# A minibinder for an oxalate decarboxylase/phosphoglucose isomerase-like protein

The surface covered by this binder consisted largely of loops, with several strand residues and a short helical stretch. It offered aromatic side chains, basic groups and glycine-rich backbone. It belongs to a bacterial oxalate decarboxylase/phosphoglucose isomerase-like protein of the cupin superfamily. All structures here were predicted, and every change in binding came from a computational model's assessment of them, with nothing measured.

Target sequence: MASTDGSGPGELPTQLFDWGRIKWRVSRRNRPDSAVSVGDVAVFPGKGHARHLHPGSDEVIYVLAGTGEQTVDDGPPFPIAAGDVVHIPRGTPHSTCNTGWNTLQLVVVYGPAGAEEELRGAPDFREVPAGTGHPVENG

Starting binder, 64 residues: MNFEGMTLEELKAAKKERVDYLEENYGFDGANYTFSPKEDALVDELYLQVLDLSALIERYEAMQ

Predicted complex (target, then binder):
């Protein structure tokens, strides 16, 4: 169990998207004075977070596991894998796609905190309360 | 967990296995479920695997 209020996965709500899910371990909602937000991000196999930007926050992506394809600004796509780090300056368009067959697991940091609230505006956004799951289609 | 190389039928079986386990042990009914913080890490991991398997099944079926 995590040593602070709400930092373990079961103690946190989940942002759920068609492409993945995010648990914000540090965010304005659970640590309102934090200079940064830190999230556990899972991108489902073959899915991706489409091109977007954060006007007020830098983003750092640390790849924990899996493989993917990243874009930054108008540059060509490049591969990412476990151990890689991507820095995305504020206001810079970017996208992340899981090209593998397993979860692409990332740690994502926003500096300053707050960009996690922008994600709530996505048309596929859903929030799952702590200790719950979201329905899945039978295959 | 590594699903690479599995056939569509194997992926469906792996998903069913996890959904059945969640149903039998944690009351998952296919629509939604809740779990205690103590159980959260295991249940969260199983749920994530179900979501991954769902995405893989969708990917395979789209290629058909």
């Amino acid at each position: 169990m995590a040593s602070t209020d709400g930092s373990g996965p079961g103690e946190l709500p989940t942002q759920l998207f068609d492409w993945g899910r995010i648990k914000w371990r540090v965010s304005r909602r659970n640590r309102p004075d934090s200079a940064v937000s830190v999230g556990d991000v899972a991108v489902f196999p073959g899915k991706g977070h489409a091109r977007h930007l954060h006007p007020g926050s830098d983003e750092v992506i640390y790849v924990l596991a899996g493989t993917g394809e990243q874009t930054v600004d108008d540059g060509p796509p490049f591969p990412i894998a476990a151990g890689d780090v991507v820095h995305i300056p504020r206001g810079t368009p970017h996208s992340t796609c899981n090209t593998g067959w397993n979860t692409l697991q990332l740690v994502v940091v926003y500096g300053p905190a707050g960009a996690e609230e922008e994600l709530r505006g996505a048309p596929d956004f859903r929030e799952v309360p702590a200790g719950t799951g979201h329905p899945v289609e039978n295959g | 967990m590594n699903f690479e190389g599995m056939t569509l039928e194997e992926l469906k079986a792996a998903k069913k296995e996890r959904v059945d386990y969640l149903e039998e042990n944690y009351g998952f009914d296919g629509a939604n479920y809740t779990f205690s913080p103590k159980e959260d890490a295991l249940v969260d991991e199983l749920y994530l695997q179900v979501l991954d398997l769902s995405a893989l099944i969708e990917r395979y079926e789209a290629m058909q």

The binder's second helix made most of the initial contacts, running from target G10 past R21, K23 and F44 to W101. The binder's N-terminal loop lay beside target W101 and N102, while the loop between its helices met target G131 and T132. Each mutant was made from the incumbent, the best design up to that point, and compared with it. All replacements were in the binder.

1. The first mutant combined N32I and Y33W in the loop between the helices. N32 had no consistent partner, and Y33 only grazed target G131. By the model, this mutant was far less likely to bind, and the starting design stayed. No reliable bound arrangement emerged. The two more hydrophobic side chains may have altered the loop's shape, but their effects could not be separated.

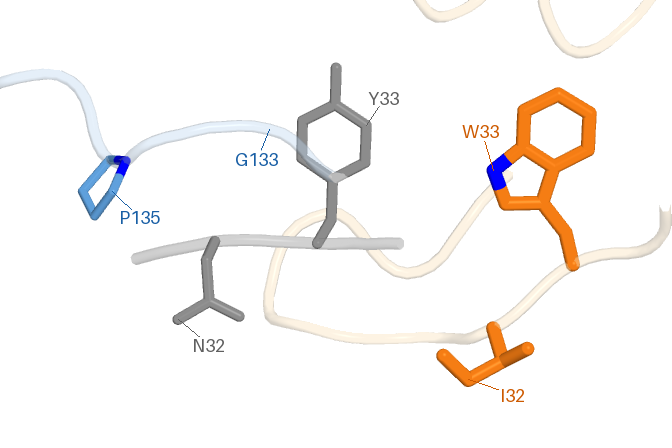
Y33W and N32I are laid onto the earlier design's pose near target G133 and P135, with old side chains gray, new ones orange and target residues blue. The close-ups each come from a single predicted structure, whose polar contacts are dashed; the text goes by what most predictions agree on, which may be fewer bonds.

2. A31Y changed a loop residue without a regular contact, while Y47S changed a second-helix tyrosine that rested on target G133, H134 and V136 and hydrogen-bonded to the H134 backbone. The model judged the pair less likely to bind, and it was dropped. The mutant could not be placed with confidence, leaving both added loop bulk and the missing ring as possible causes.

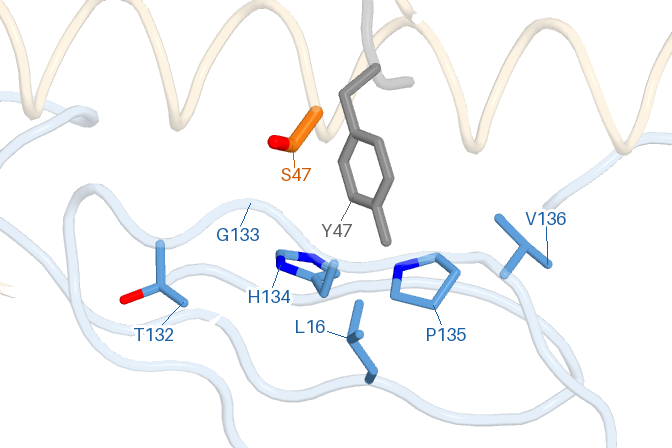
Y47S is shown with target L16 and the stretch from T132 to V136.

3. A31L enlarged the same alanine, and F35Y added a hydroxyl to the loop ring lying against target G131 and T132. Binding was again less likely by the model, so neither was kept. The predicted placement was uncertain. Both mutants with a larger residue 31 had lost ground, which could reflect limited room, although each carried a second replacement.

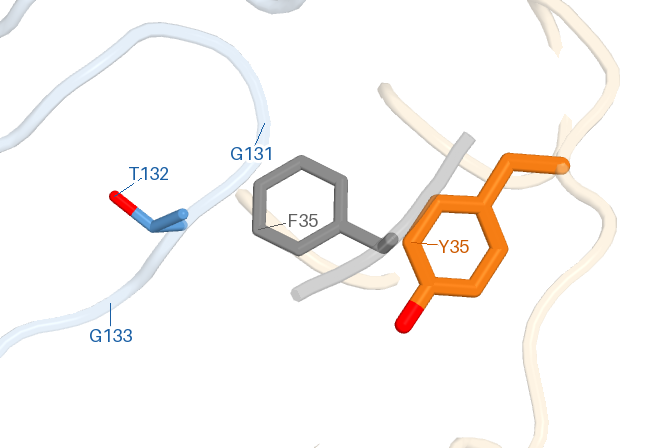
F35Y is laid onto the earlier design's pose beside target G131, T132 and G133.

4. D44E lengthened a second-helix aspartate that formed salt bridges with target R21 and K23. The model found this mutant less likely to bind, and aspartate remained. There was no dependable complex to inspect. Since the charge was unchanged, the extra methylene probably put the carboxylate in a poorer position for its partners.

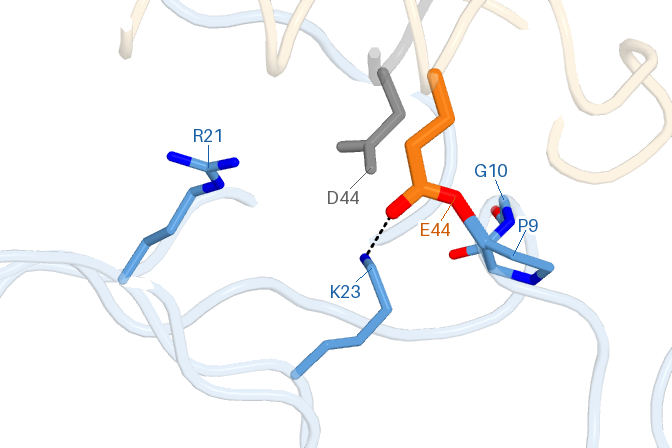
D44E appears with target P9, G10, R21 and K23.

5. In the N-terminal loop, E4L replaced a glutamate that leaned against target W101. This mutant was far less likely to bind, by the model, and was set aside. Leucine might seem a natural neighbor for tryptophan, but no convincing pose was found. Glutamate's charge or flexibility may have suited this loop better.

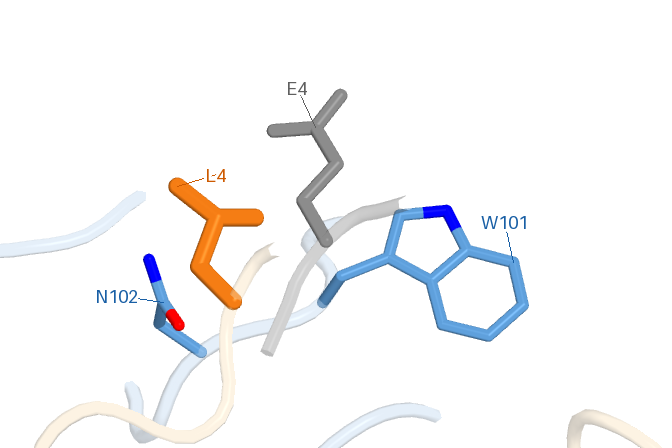
E4L is shown beside target W101 and N102.

6. D44L and L51V both altered the second helix, where D44 paired with target R21 and K23 and L51 touched target F44. The model rated binding much less likely, and the incumbent stood. The mutant's position was unresolved. Leucine cannot form salt bridges, and the shorter valine may have fallen short of the target's ring, so either could have contributed.

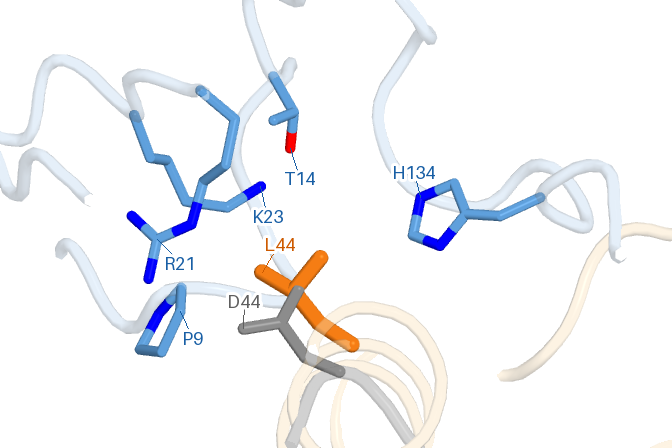
D44L is drawn among target P9, T14, R21, K23 and H134.

7. D40S and Y60M lay toward opposite ends of the second helix. D40 touched target G10 and hydrogen-bonded to the backbone of G10 and E11, while Y60 lay against target W101. By the model, the mutant was more likely to bind, and it became the incumbent. S40 kept the G10 contact without those bonds, and M60 still met W101. Binder D44 now engaged target R21 through a backbone hydrogen bond in place of a salt bridge. Flexible methionine may have fitted the indole better, but this mutant did not isolate either replacement.

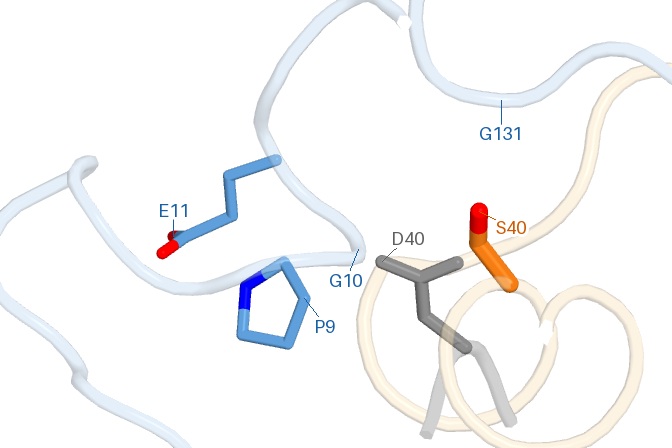
D40S appears with target P9, G10, E11 and G131.

8. F3Y added a hydroxyl to an N-terminal loop residue whose backbone hydrogen-bonded to target N102. The model considered this mutant more likely to bind, making it the new incumbent. Y3 preserved that bond and also settled against N102. Farther away, binder V19 reached target V136, and binder Y47 exchanged contact with target G133 for a hydrogen bond to the P135 backbone. The more polar ring plausibly suited the neighboring asparagine.

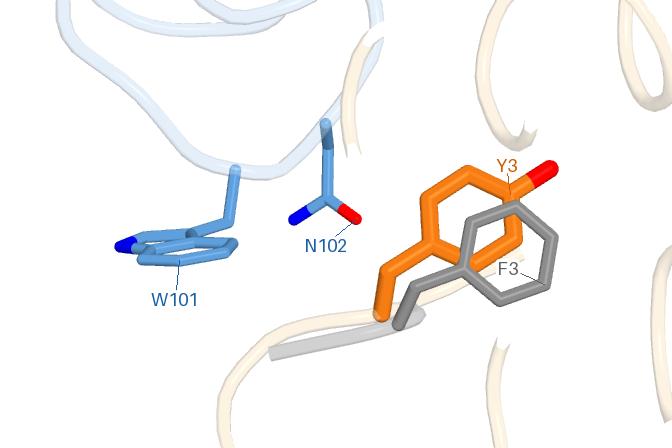
F3Y is shown next to target W101 and N102.

9. L48I moved the branch point of a leucine in the middle of the second helix, where it touched target R21, A42, F44 and T103. Binding became less likely by the model, and leucine was retained. I48 reached only R21, and binder D44 lost its backbone bond to target R21 and its close fit against K23. As the two side chains are equal in size, shape probably made the difference.

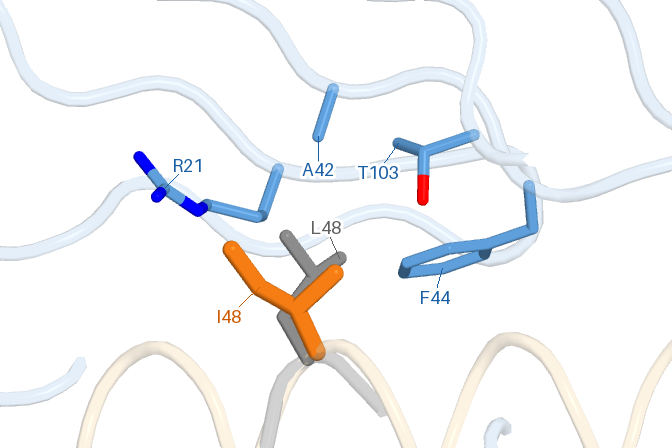
L48I is drawn with target R21, A42, F44 and T103.

10. G30Y and E45W introduced large rings at a loop glycine that brushed target G133 and a second-helix glutamate that just reached target R21. The mutant was less likely to bind, by the model, and was not carried forward. Y30 met target V136 and binder A31 gained a backbone bond to target G133, but W45 found no lasting partner. Binder V19 lost V136, and binder D44 regained its salt bridge with target R21 while fitting less closely against K23. The new contacts apparently did not repay the rearrangement.

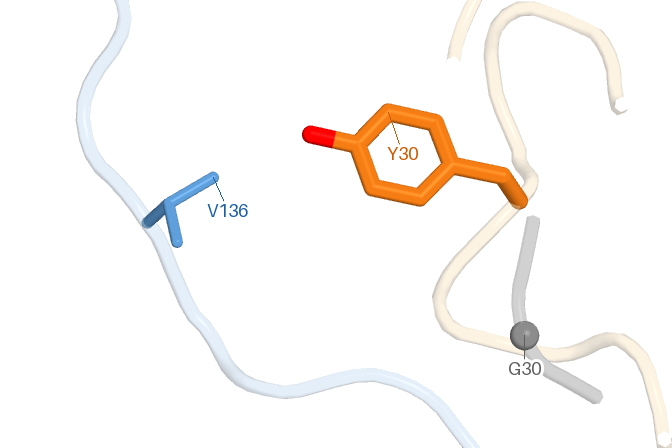
G30Y appears near target V136, with the old binder laid onto the new pose.

11. V19M lengthened a first-helix side chain that touched target V136. The model found the mutant about as likely to bind, so the incumbent stayed. M19 lay against target E137 instead, and binder Y47 lost its bond to the target P135 backbone. One peripheral contact seems to have substituted for another.

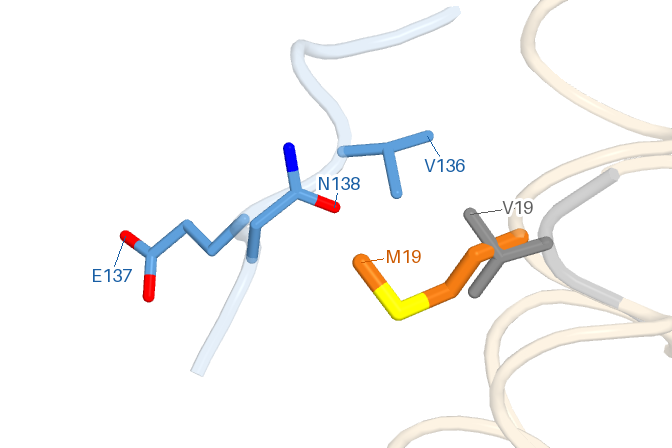
V19M is shown with target V136, E137 and N138.

12. Y47S was now made alone, removing a ring that contacted target H134 and V136 and hydrogen-bonded to the P135 backbone. The modelled likelihood of binding hardly changed, and tyrosine was kept. S47 touched only H134, and binder V19 lost target V136. Despite its contacts, the ring appeared dispensable here. This cast suspicion on A31Y in mutant 2, although the incumbent had changed since then.

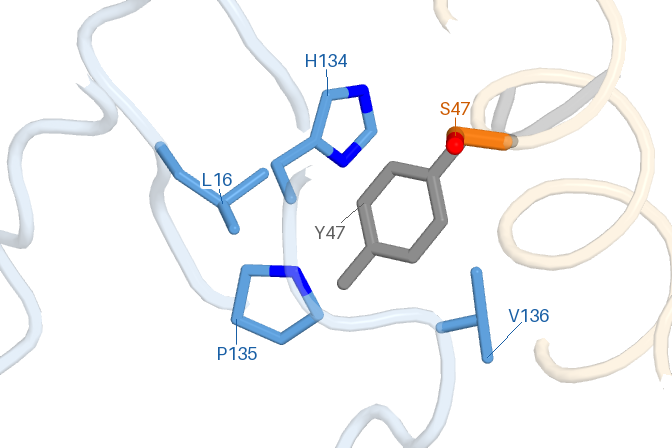
Y47S is drawn beside target L16, H134, P135 and V136.

13. N2R replaced the N-terminal loop asparagine that hydrogen-bonded to target N102. By the model, binding was far less likely, and the replacement was rejected. R2 bonded to N102 through its backbone, while binder Y3 no longer nestled against that residue and binder E4 lost target W101. The small amide may have helped hold the whole segment in place.

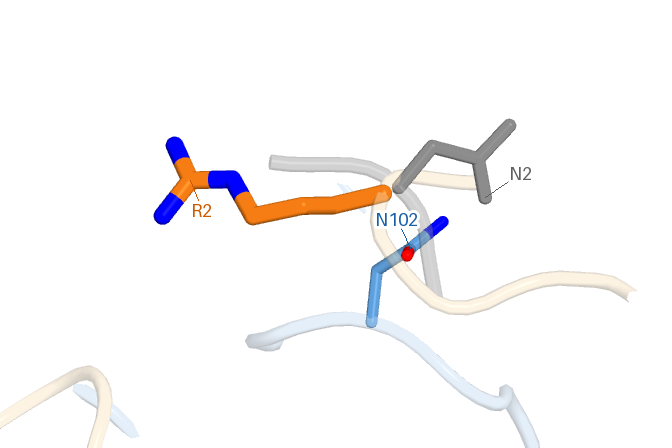
N2R is shown with target N102.

14. S40D restored aspartate where serine touched target G10. This mutant was about equally likely to bind, by the model, and serine stayed. D40 also contacted G10, while binder D44 recovered its salt bridge with target R21 and lost its close fit against K23. The tolerance for either residue suggested that Y60M explained the gain in mutant 7, though this comparison was made with Y3 present.

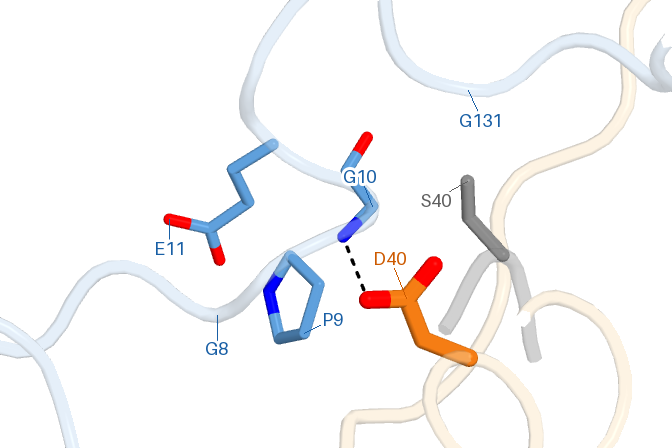
S40D appears with target G8, P9, G10, E11 and G131.

15. D44G removed the side chain that lay against target K23 and formed a salt bridge with it, at a residue whose backbone bonded to target R21. The model rated the mutant far less likely to bind, leaving the incumbent in place. No trustworthy pose resulted. Glycine removed the charge and may also have loosened the helix. Together with the glutamate and leucine mutants, this pointed to a need for a short acidic side chain.

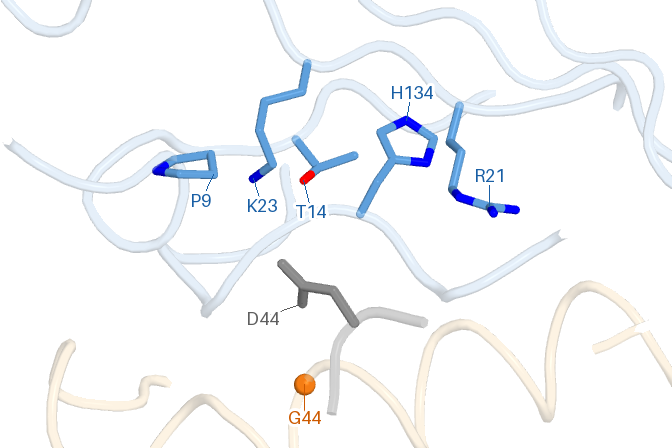
D44G is shown among target P9, T14, R21, K23 and H134.

16. L11Y changed a first-helix leucine that had no persistent contact with the target. By the model, this mutant was more likely to bind, and it took over as incumbent. Y11 only skimmed target W101. Binder Y47 regained target G133 and lost its bond to P135, while binder V19 lost target V136. These contacts did not explain the gain, although the ring may have supported the binder's structure near the tryptophan.

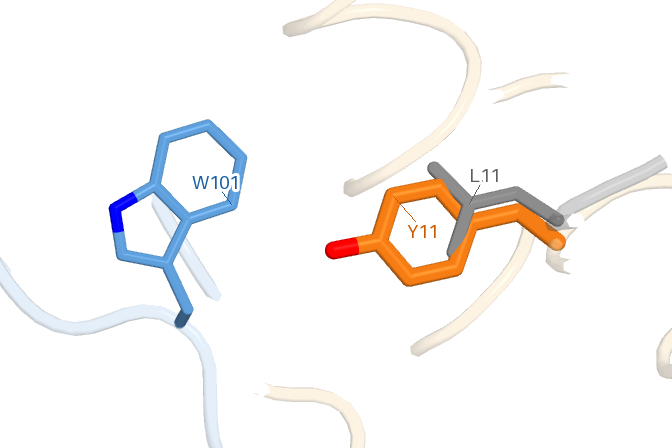
L11Y is drawn near target W101.

17. T34S trimmed a loop residue in slight contact with target G131. Alongside it, R59N shortened a second-helix arginine that lay against target G46 and W101 and hydrogen-bonded to the T99 and G100 backbone. Binding was much less likely by the model, and neither was kept. S34 had no stable partner, while N59 bonded to target K47 and the P45 backbone. The binder shifted, its D44 and L48 losing contacts with target R21 and its V50 losing target V136. Loss of arginine's reach was a plausible cause, but T34S could not be excluded.

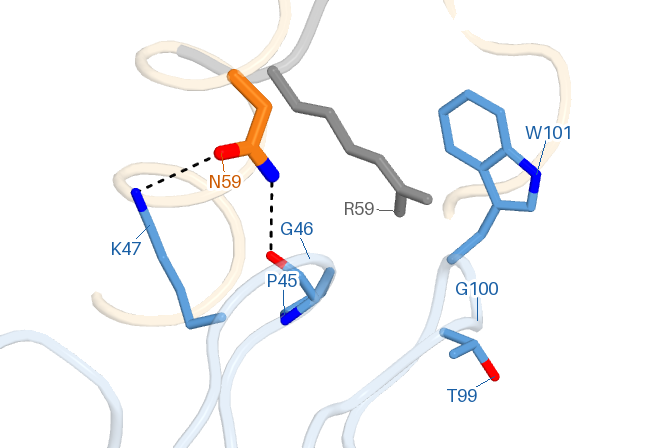
R59N appears with target P45, G46, K47, T99, G100 and W101.

18. F28I replaced a loop phenylalanine resting against target N138. The model judged binding about as likely as before, and the incumbent was retained. I28 touched target V136 instead, and binder S40 lost a hydrogen bond that it made to the target G10 backbone in the incumbent. This edge of the interface seemed to accept either hydrophobic shape.

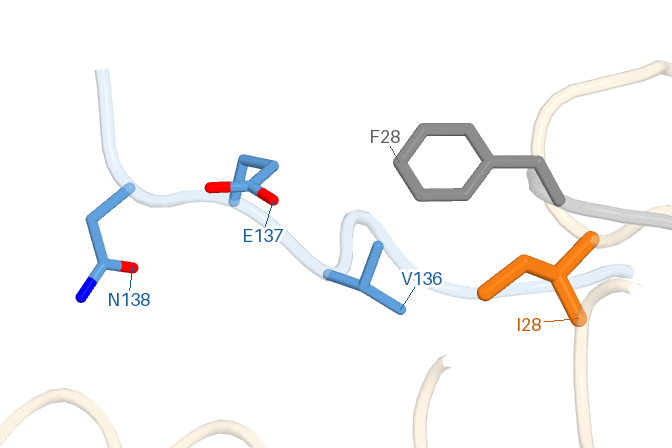
F28I is shown beside target V136, E137 and N138.

The best design overall was mutant 16, carrying F3Y, L11Y, D40S and Y60M. By the model, it was far more likely to bind than the starting design, and its interface was predicted with confidence.

Final binder: MNYEGMTLEEYKAAKKERVDYLEENYGFDGANYTFSPKESALVDELYLQVLDLSALIERMEAMQ

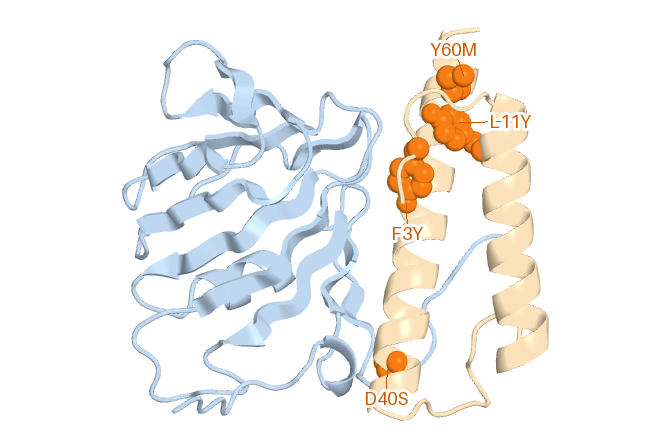
The whole final complex is shown with the target pale blue, the binder pale orange and the side chains that differ from the start as orange spheres.

The predictions favored a second helix with closely fitted side chains. They preferred a short acid at binder position 44, facing target K23 and R21, and leucine at 48, reaching target A42, F44 and T103. They also supported keeping the long arginine at 59, which reached the target T99 and G100 backbone, and leucine at 51 against target F44, although both were changed only in double mutants.

Around target W101 and N102, the predictions favored asparagine at binder position 2, tyrosine at 3 and 11, glutamate at 4 and probably methionine at 60. Binder positions 19, 28, 40 and 47 tolerated the alternatives tried singly. The changes to avoid, by the model, were lengthening or removing the acid at 44, moving the branch at 48, and placing arginine at 2 or leucine at 4. Less certainly, because the replacements came in pairs, the predictions also disfavored added bulk in the binder loop from 30 to 33.